User: The target is formylmethanofuran dehydrogenase from an unclassified Candidatus Bathyarchaeota.

Target sequence: MIVHGDVGNEAGCYMRGGTIKIHGDAGEFAGIHMQGGEILIMGNSHGRPGASMVKGKIAICGHVSSVLPTFTIEDLREKVKICGERIEGQFYLFEGDHAEGGSGRLYISRDRNPQLRSYERYL

Starting minibinder: PRAYEVLLDGRKRIAVRQGKNGFVIYNPEDESDYEMYDLVYIDDDNIYIVKDGVEKKARILRRR

Predicted complex (target, then binder):
Amino acid sequence: MIVHGDVGNEAGCYMRGGTIKIHGDAGEFAGIHMQGGEILIMGNSHGRPGASMVKGKIAICGHVSSVLPTFTIEDLREKVKICGERIEGQFYLFEGDHAEGGSGRLYISRDRNPQLRSYERYL
Amino acid sequence: PRAYEVLLDGRKRIAVRQGKNGFVIYNPEDESDYEMYDLVYIDDDNIYIVKDGVEKKARILRRR
């Protein structure tokens, strides 16, 4: 699935597999209840991506309004492979949602999110 | 354990471990209400943390 513009809240809600590529911005709760599959957001996102996710992968190339405290910082990567694409650049890798016992992967652009640099001391 | 129920500043909170030397401690009733702390030390009863030079003690109520 390819969206050439923006999406609202809860993009990919309850997603179990497949891919969603969003060229624009996303609202709040991208990937909420996600159980598998991949979501790529080329633009910005409002807060709380991956809420209640169990598995799957989300990448946000722009700014994100907030990251849930139930996600843990795991790594800083030099690229992400998602939706059949290889995206170059530094991405924080978070794991969650631990409130659900989840092991989903949330990649967030480092350069677009200076407010997240406080997490780097815990890597 | 990765997470703890704690009493911090008289309030029940959830403390989520961030790597070896940090915690994010949040209000379970409002997940936007959270703070990041550096870990000093943990014992059986407490998590000893610091933020902006201020030392605090979070009493462990339950391990998750």

All structures and outcomes here are computer predictions, with nothing measured in a lab. What does the binder mutation Tyr26Asp do?

Expert: Predicted affinity is lower, so the starting design remains the parent. Tyr26, on the binder's third strand, rests against the target's Pro69 and Thr70. With aspartate there, the binder cannot be placed reliably, probably because a short, charged side chain covers this loop poorly.

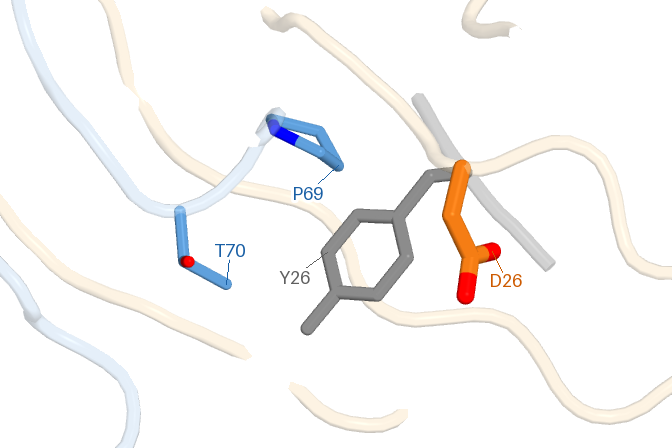
Tyr26Asp beside Pro69 and Thr70, with the old side chain gray, the new one orange and target residues blue. Throughout, dashed lines are the polar contacts of just the one model drawn; the text goes by what most predictions agree on, which may be fewer bonds.

User: What about Val24Ile + Glu31Gly + Met36Pro?

Expert: Computed binding goes down sharply. In the parent, Val24 touches target Pro69, Glu31 meets target Leu68 and Pro69, and Met36 lies against the target's helical Ser118, Tyr119 and Tyr122. The variant has no dependable bound arrangement. Proline may disrupt the fourth strand, and glycine removes a contacting side chain, but their effects cannot be separated.

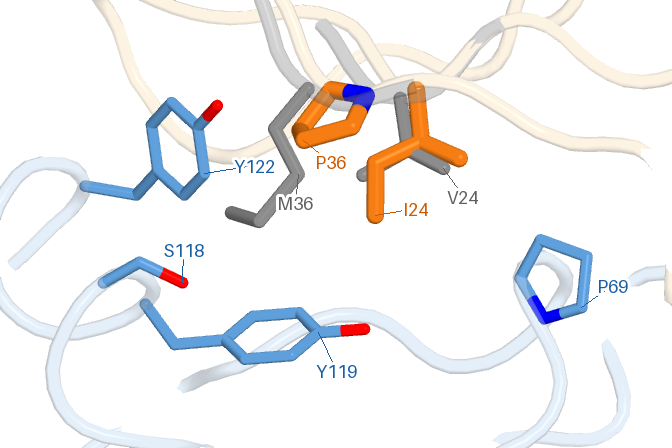
Met36Pro and Val24Ile with target Pro69, Ser118, Tyr119 and Tyr122.

User: How does Ala3Ile fare?

Expert: It is predicted to be advantageous, and this variant becomes the parent. Ala3, on the binder's first strand, has no consistent partner, whereas isoleucine reaches target His98. The larger nonpolar side chain plausibly buries part of a ring that alanine is too short to cover.

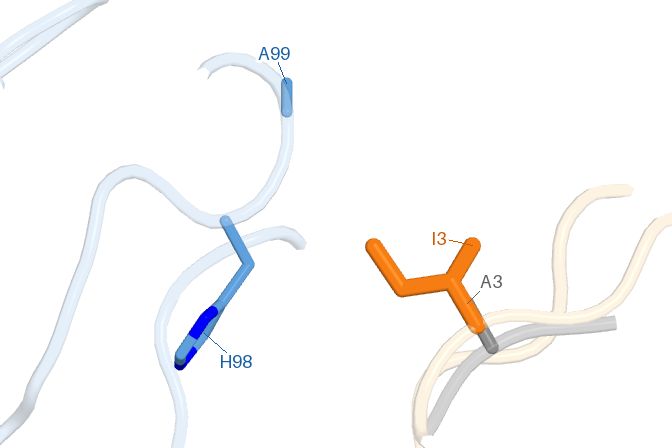
Ala3Ile with target His98 and Ala99.

User: And Arg2Lys?

Expert: Predicted affinity is about the same, and the parent keeps Arg2. This loop arginine forms a salt bridge with target Glu95 and both touches and hydrogen-bonds to target His98. Lysine instead pairs with the target's Glu74 and Glu95, so the added charge pairing may offset the lost histidine contact.

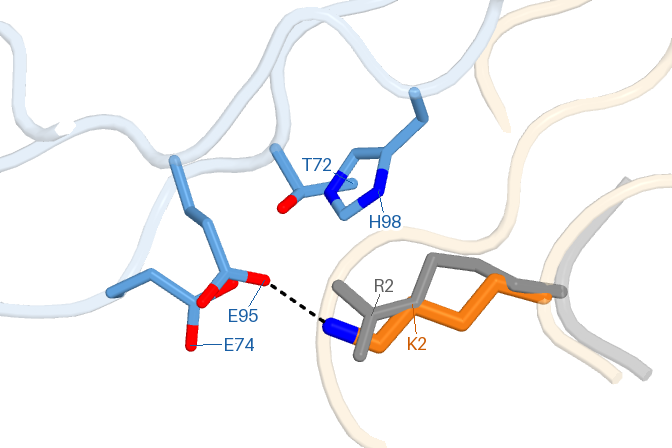
Arg2Lys among target Thr72, Glu74, Glu95 and His98.

User: What happens with Gly19Arg + Val24Ile?

Expert: The modelled interaction gets stronger, and both mutations join the parent. In a binder loop, Gly19 only grazes target Tyr122, while arginine lies against target Glu74. On the third strand, Val24 touches target Pro69, while isoleucine meets the target's Tyr119 and Tyr122.

Binder Lys20 also gains contact with target Tyr122 and Leu123, and binder Phe23 makes a backbone hydrogen bond to Tyr122. In exchange, binder Gln18 leaves Tyr119 and binder Asp38 loses its hydrogen bond to Tyr122. Fuller coverage of the target's C-terminal end may explain the gain, though neither mutation can take sole credit.

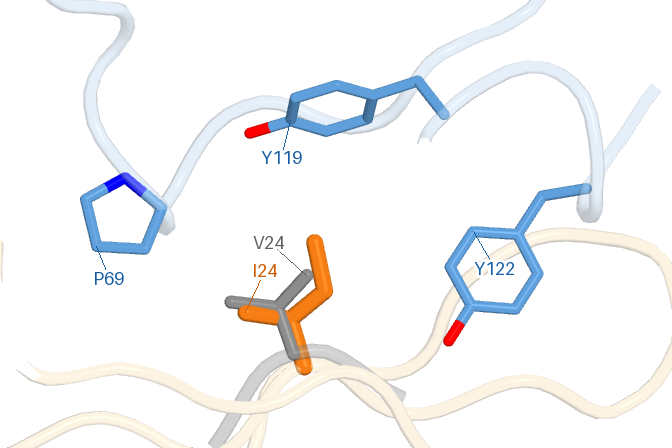
Val24Ile with target Pro69, Tyr119 and Tyr122.

User: What does Gln18Asp + Arg19Asp + Met36Arg do?

Expert: It is predicted to be severely damaging. The parent's Gln18 touches target Thr72 and Tyr122 and hydrogen-bonds to the backbone of target Ile73. Its Arg19 meets target Glu74, and its Met36 covers the helix bearing Tyr122. The variant's placement is too uncertain to give contacts. Plausibly, the aspartates repel Glu74, while the new arginine brings charge to an aromatic patch beside target Arg121.

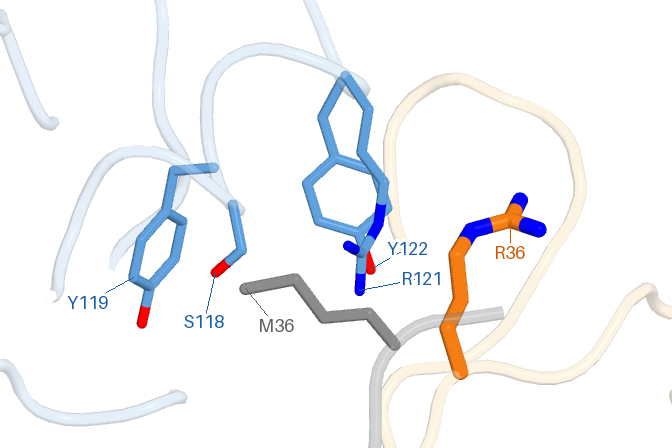
Met36Arg with target Ser118, Tyr119, Arg121 and Tyr122.

User: And Ile3Ser + Val16Ser + Tyr37Phe?

Expert: Predicted affinity is much lower. Binder Ser3 loses isoleucine's contact with target His98. On the second strand, Val16 only brushes target Pro69, Thr70 and Thr72, whereas serine hydrogen-bonds to the Pro69 backbone. Binder Phe37 retains the backbone bond to target Tyr122. Elsewhere, binder Gln18 loses its bond to target Ile73, and binder Tyr26 leaves target Thr70. The losses seem to outweigh the new bond.

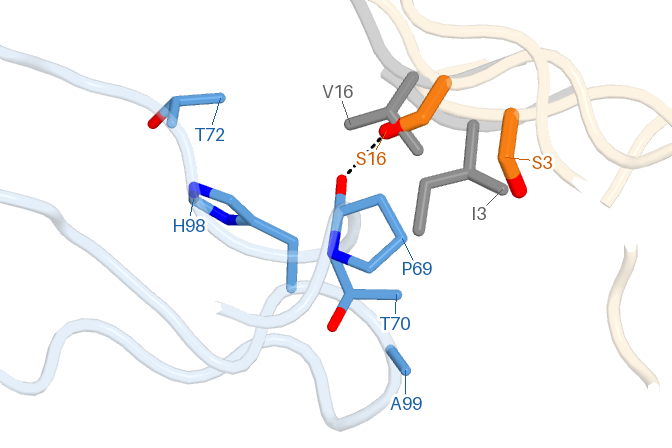
Val16Ser and Ile3Ser with target Pro69, Thr70, Thr72 and His98.

User: What comes of Val50Lys?

Expert: Computed binding is essentially unchanged, and the parent keeps valine. Neither side chain at this position on the binder's fifth strand makes lasting contact with the target, which probably explains why a charge is tolerated.

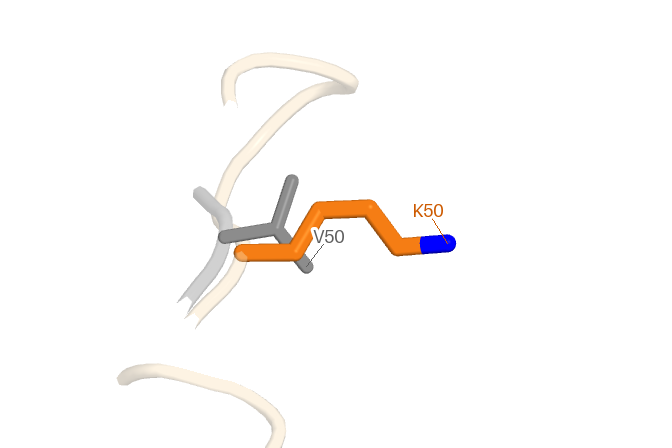
Val50Lys, with no target residue near enough to draw.

User: How about Ile3Val + Val16Asn + Tyr26Trp?

Expert: The modelled interaction gets far weaker. The binder's shorter Val3 no longer reaches target His98. Asn16 replaces valine's glancing contacts with a hydrogen bond to the backbone of target Pro69, and Trp26 still covers target Pro69 and Thr70. Binder Lys20 adds a bond to the backbone of target Leu123. As in the serine variant, a smaller residue 3 accompanies a polar residue 16, so either could be costly, as could tryptophan's bulk.

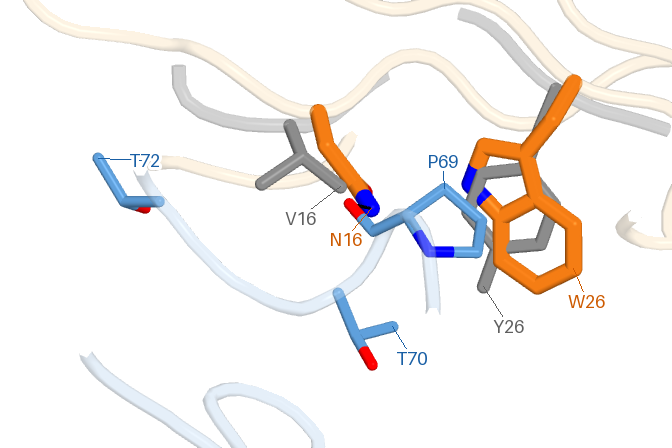
Val16Asn and Tyr26Trp with target Pro69, Thr70 and Thr72.

User: What is the effect of Asp38Asn?

Expert: It is predicted to be tolerated, with no clear gain, so Asp38 stays. This fourth-strand aspartate forms a salt bridge with target Arg121, while neutral asparagine merely skims target Tyr122. The bridge appears dispensable, perhaps because water competes for both charges.

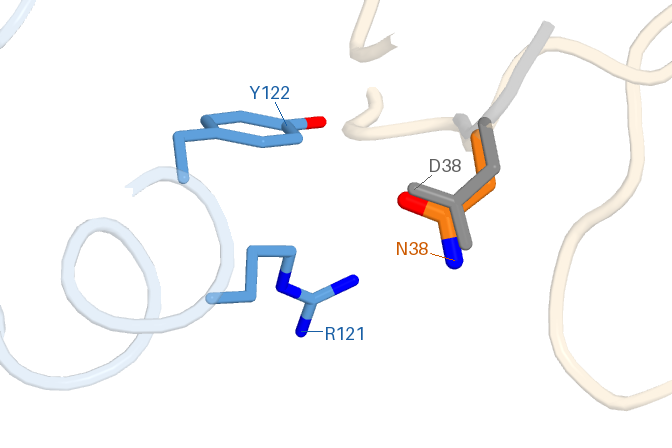
Asp38Asn with target Arg121 and Tyr122.

User: And Lys20Val + Ile24Phe?

Expert: Computed binding drops steeply. Binder Lys20 touches target Tyr122 and Leu123, but valine keeps only Leu123. Phe24, like isoleucine, meets target Tyr119 and Tyr122. Although binder Asp38 regains a hydrogen bond to Tyr122, the backbones of binder Phe23 and Tyr37 lose theirs, and binder Met36 leaves target Arg121. The rigid phenyl ring may push Tyr122 out of position, though the loop mutation could contribute.

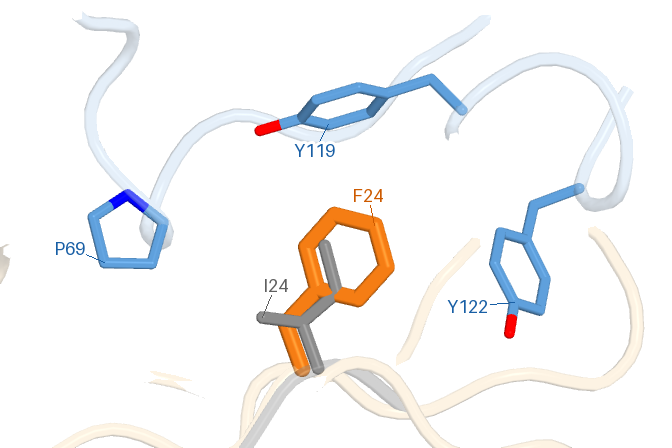
Ile24Phe with target Pro69, Tyr119 and Tyr122.

User: What about Arg19Glu + Glu31Arg?

Expert: This pair has much lower predicted affinity. Where binder Arg19 rests against target Glu74, glutamate brings a like charge close. At binder loop position 31, arginine keeps contact with target Leu68 and Pro69 but trades a salt bridge with target Arg48 for one with target Asp97. Binder Ile24 gains Pro69, while binder Gln18 loses its bond to target Ile73 and binder Met36 leaves target Arg121. Either charge reversal could be responsible.

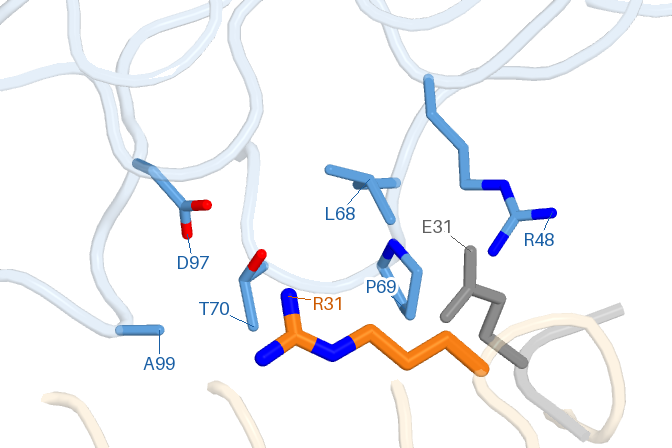
Glu31Arg with target Arg48, Leu68, Pro69 and Asp97.

User: How does Ile3Met + Arg19Glu compare with the parent?

Expert: The modelled interaction is about as strong, and neither mutation is kept. Binder Met3 preserves isoleucine's contact with target His98 and adds neighboring Ala99. Binder Glu19 again sits near target Glu74, and binder Gln18 again loses its bond to target Ile73. This suggests that Glu31Arg is the larger problem in the previous variant, unless methionine is offsetting a cost of Glu19 here.

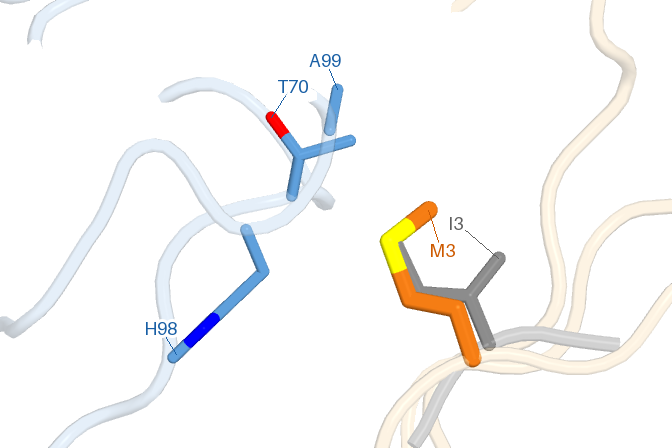
Ile3Met with target Thr70, His98 and Ala99.

User: What happens with Val16Phe + Glu31Met + Tyr37Met?

Expert: Computed binding goes down a long way. Unlike valine, binder Phe16 presses against the target from Pro69 through Thr72 and at His98. However, binder Arg2 and Ile3 lose His98 and binder Gln18 loses Thr72, as though the ring displaces its neighbors.

Met31 still touches target Leu68 and Pro69 but gives up the salt bridge to target Arg48, and Met37 only grazes target Tyr122, without the backbone bond. New contacts from binder Lys20 to the target's Leu123 backbone and from binder Ile24 to Pro69 do not compensate.

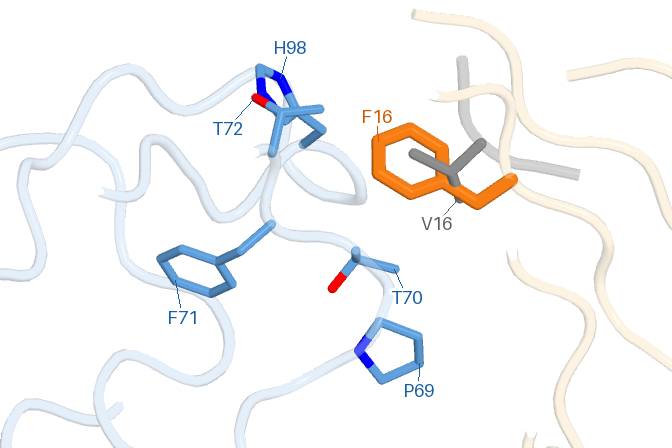
Val16Phe with target Pro69, Thr70, Phe71, Thr72 and His98.

User: And Gln18Trp + Ile24Met + Met36Phe?

Expert: Together they are predicted to be highly damaging. The parent's Gln18, Ile24 and Met36 converge on target Tyr122 from neighboring strands. No trustworthy complex emerges for the variant. The added rings may overcrowd this shared site, and tryptophan is unlikely to reproduce glutamine's bond to the backbone of target Ile73.

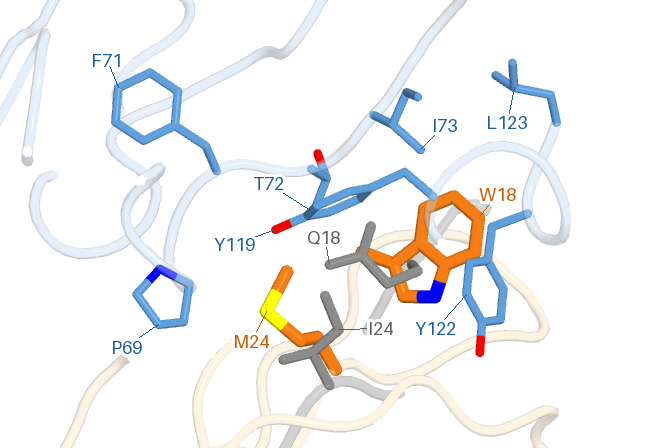
Gln18Trp and Ile24Met with target Thr72, Ile73, Tyr119 and Tyr122.

User: What does Gln18Leu + Tyr26Asp + Glu31Gly do?

Expert: Predicted affinity falls far below the parent's. Binder Leu18 still touches target Thr72 and Tyr122, but its side chain cannot hydrogen-bond to target Ile73. Asp26 and Gly31 lose their predecessors' hold on the target's Leu68 to Thr70 loop, along with the salt bridge to target Arg48.

Binder Ile24 shifts from Tyr122 to target Pro69, binder Phe23 loses its bond to Tyr122 as binder Asp38 gains one, and binder Met36 leaves target Arg121. Uncovering the loop probably contributes, since Tyr26Asp alone lowers the starting design's computed binding.

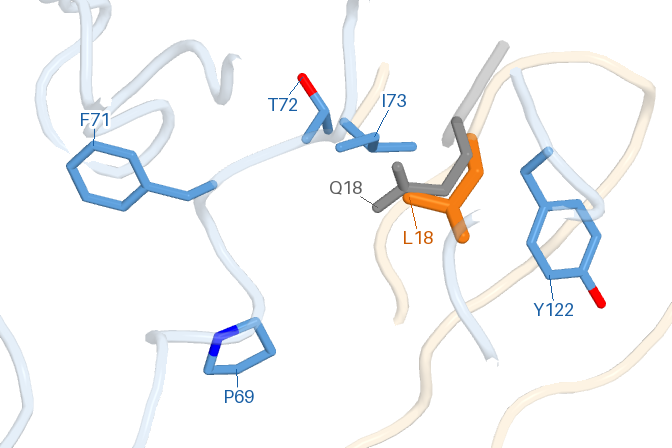
Gln18Leu with target Phe71, Thr72, Ile73 and Tyr122.

User: How about Tyr37Arg?

Expert: The modelled interaction becomes much weaker. Tyr37, on the binder's fourth strand, hydrogen-bonds to target Tyr122 through its backbone, and the arginine variant cannot be positioned with any certainty. Arginine has the same backbone atoms, so the contacts do not explain this result.

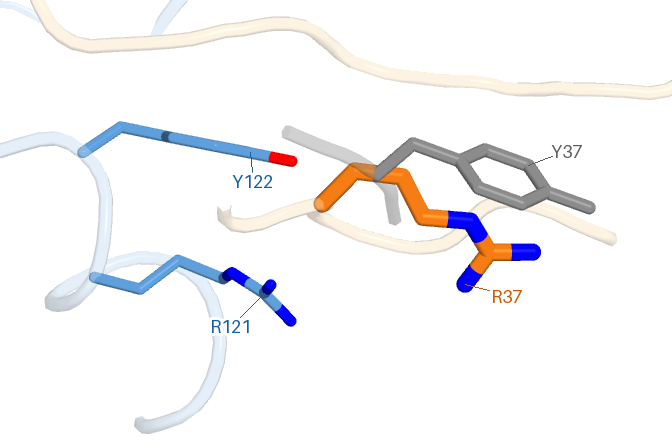
Tyr37Arg laid onto the parent's pose, with target Arg121 and Tyr122.

User: And Tyr26Glu?

Expert: Computed binding goes down greatly. The parent's Tyr26 lies over target Pro69 and Thr70, while glutamate leaves the binding arrangement unresolved. Both acidic replacements fare poorly here, which suggests that this loop prefers a broad, uncharged partner. Aromatic rings often stack well against proline.

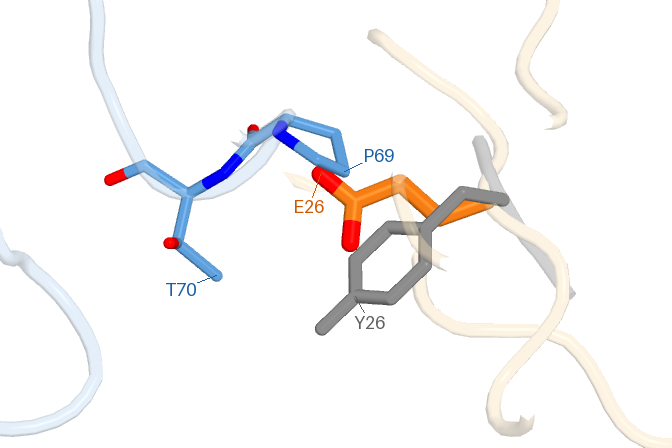
Tyr26Glu laid onto the parent's pose, with target Pro69 and Thr70.

User: What about Arg2Lys + Arg17Gln + Glu31Tyr?

Expert: Predicted affinity is higher, and all three mutations are carried forward. Binder Tyr31 gives up glutamate's salt bridge with target Arg48 but extends its contact from target Leu68 and Pro69 to Thr70. Binder Lys2 loses arginine's contact with target His98, while binder Pro1 settles against target Thr72 and His98. Binder residue 17, on the second strand, only brushes Thr72 before and after.

Binder Arg19 now hydrogen-bonds to the backbone of target Glu74 instead of resting against that residue, and binder Lys20 leaves target Tyr122 and Leu123. Another aromatic ring on the proline loop is a plausible reason for the gain, but no variant isolates it.

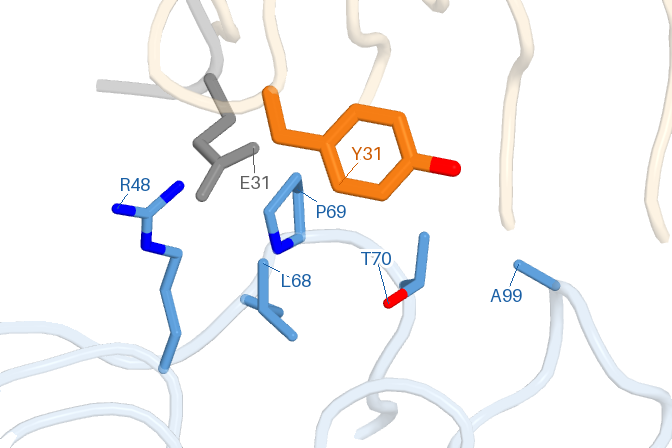
Glu31Tyr with target Arg48, Leu68, Pro69 and Thr70.

User: Which design comes out best overall?

Expert: That variant does, with far higher predicted affinity than the start and a confidently modelled interface. It carries Arg2Lys + Ala3Ile + Arg17Gln + Gly19Arg + Val24Ile + Glu31Tyr.

Its sequence: PKIYEVLLDGRKRIAVQQRKNGFIIYNPEDYSDYEMYDLVYIDDDNIYIVKDGVEKKARILRRR

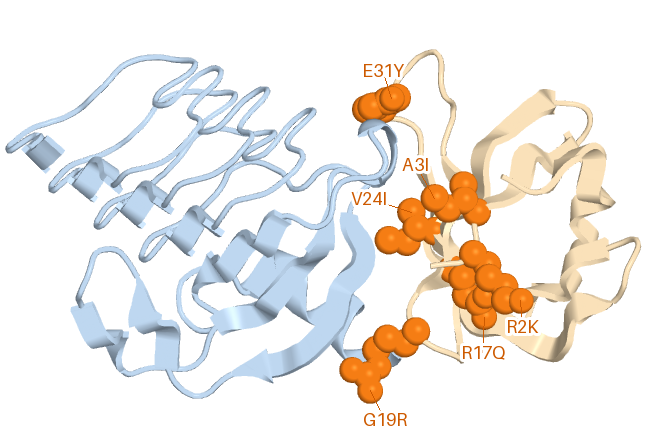
The whole final complex, with the target pale blue, the binder pale orange and side chains that differ from the start as orange spheres.

User: What does this target want from a binder?

Expert: The predictions favor aromatic cover over the target's Leu68 to Thr70 loop, supplied by binder Tyr26, Tyr31 and Tyr34. The evidence is most direct at position 26, where acidic residues are best avoided.

Around target Tyr119 and Tyr122, they favor medium-sized nonpolar side chains, as in binder Ile24 and Met36, with backbone hydrogen bonds from binder Phe23 and Tyr37. Binder Gln18 links this patch to the target's strand by bonding to the backbone of Phe71 and Ile73. Designs fare best with that glutamine and with tyrosine at 37, although Gln18 is only ever replaced alongside other mutations.

Near target His98, the predictions prefer isoleucine to alanine at binder position 3, and methionine appears acceptable, though Pro1 supplies that contact in the final design. Binder positions 2, 38 and 50 tolerate the substitutions tried, and position 19 may also be flexible.

The predictions argue directly against arginine at binder position 37. Less certainly, because the mutations come in groups, they disfavor polar or bulky residues at 16, large rings at 18, 24 or 36, proline or arginine at 36, and glycine, methionine or arginine at 31. Overall, they favor snug packing that preserves the backbone hydrogen bonds around target Tyr122.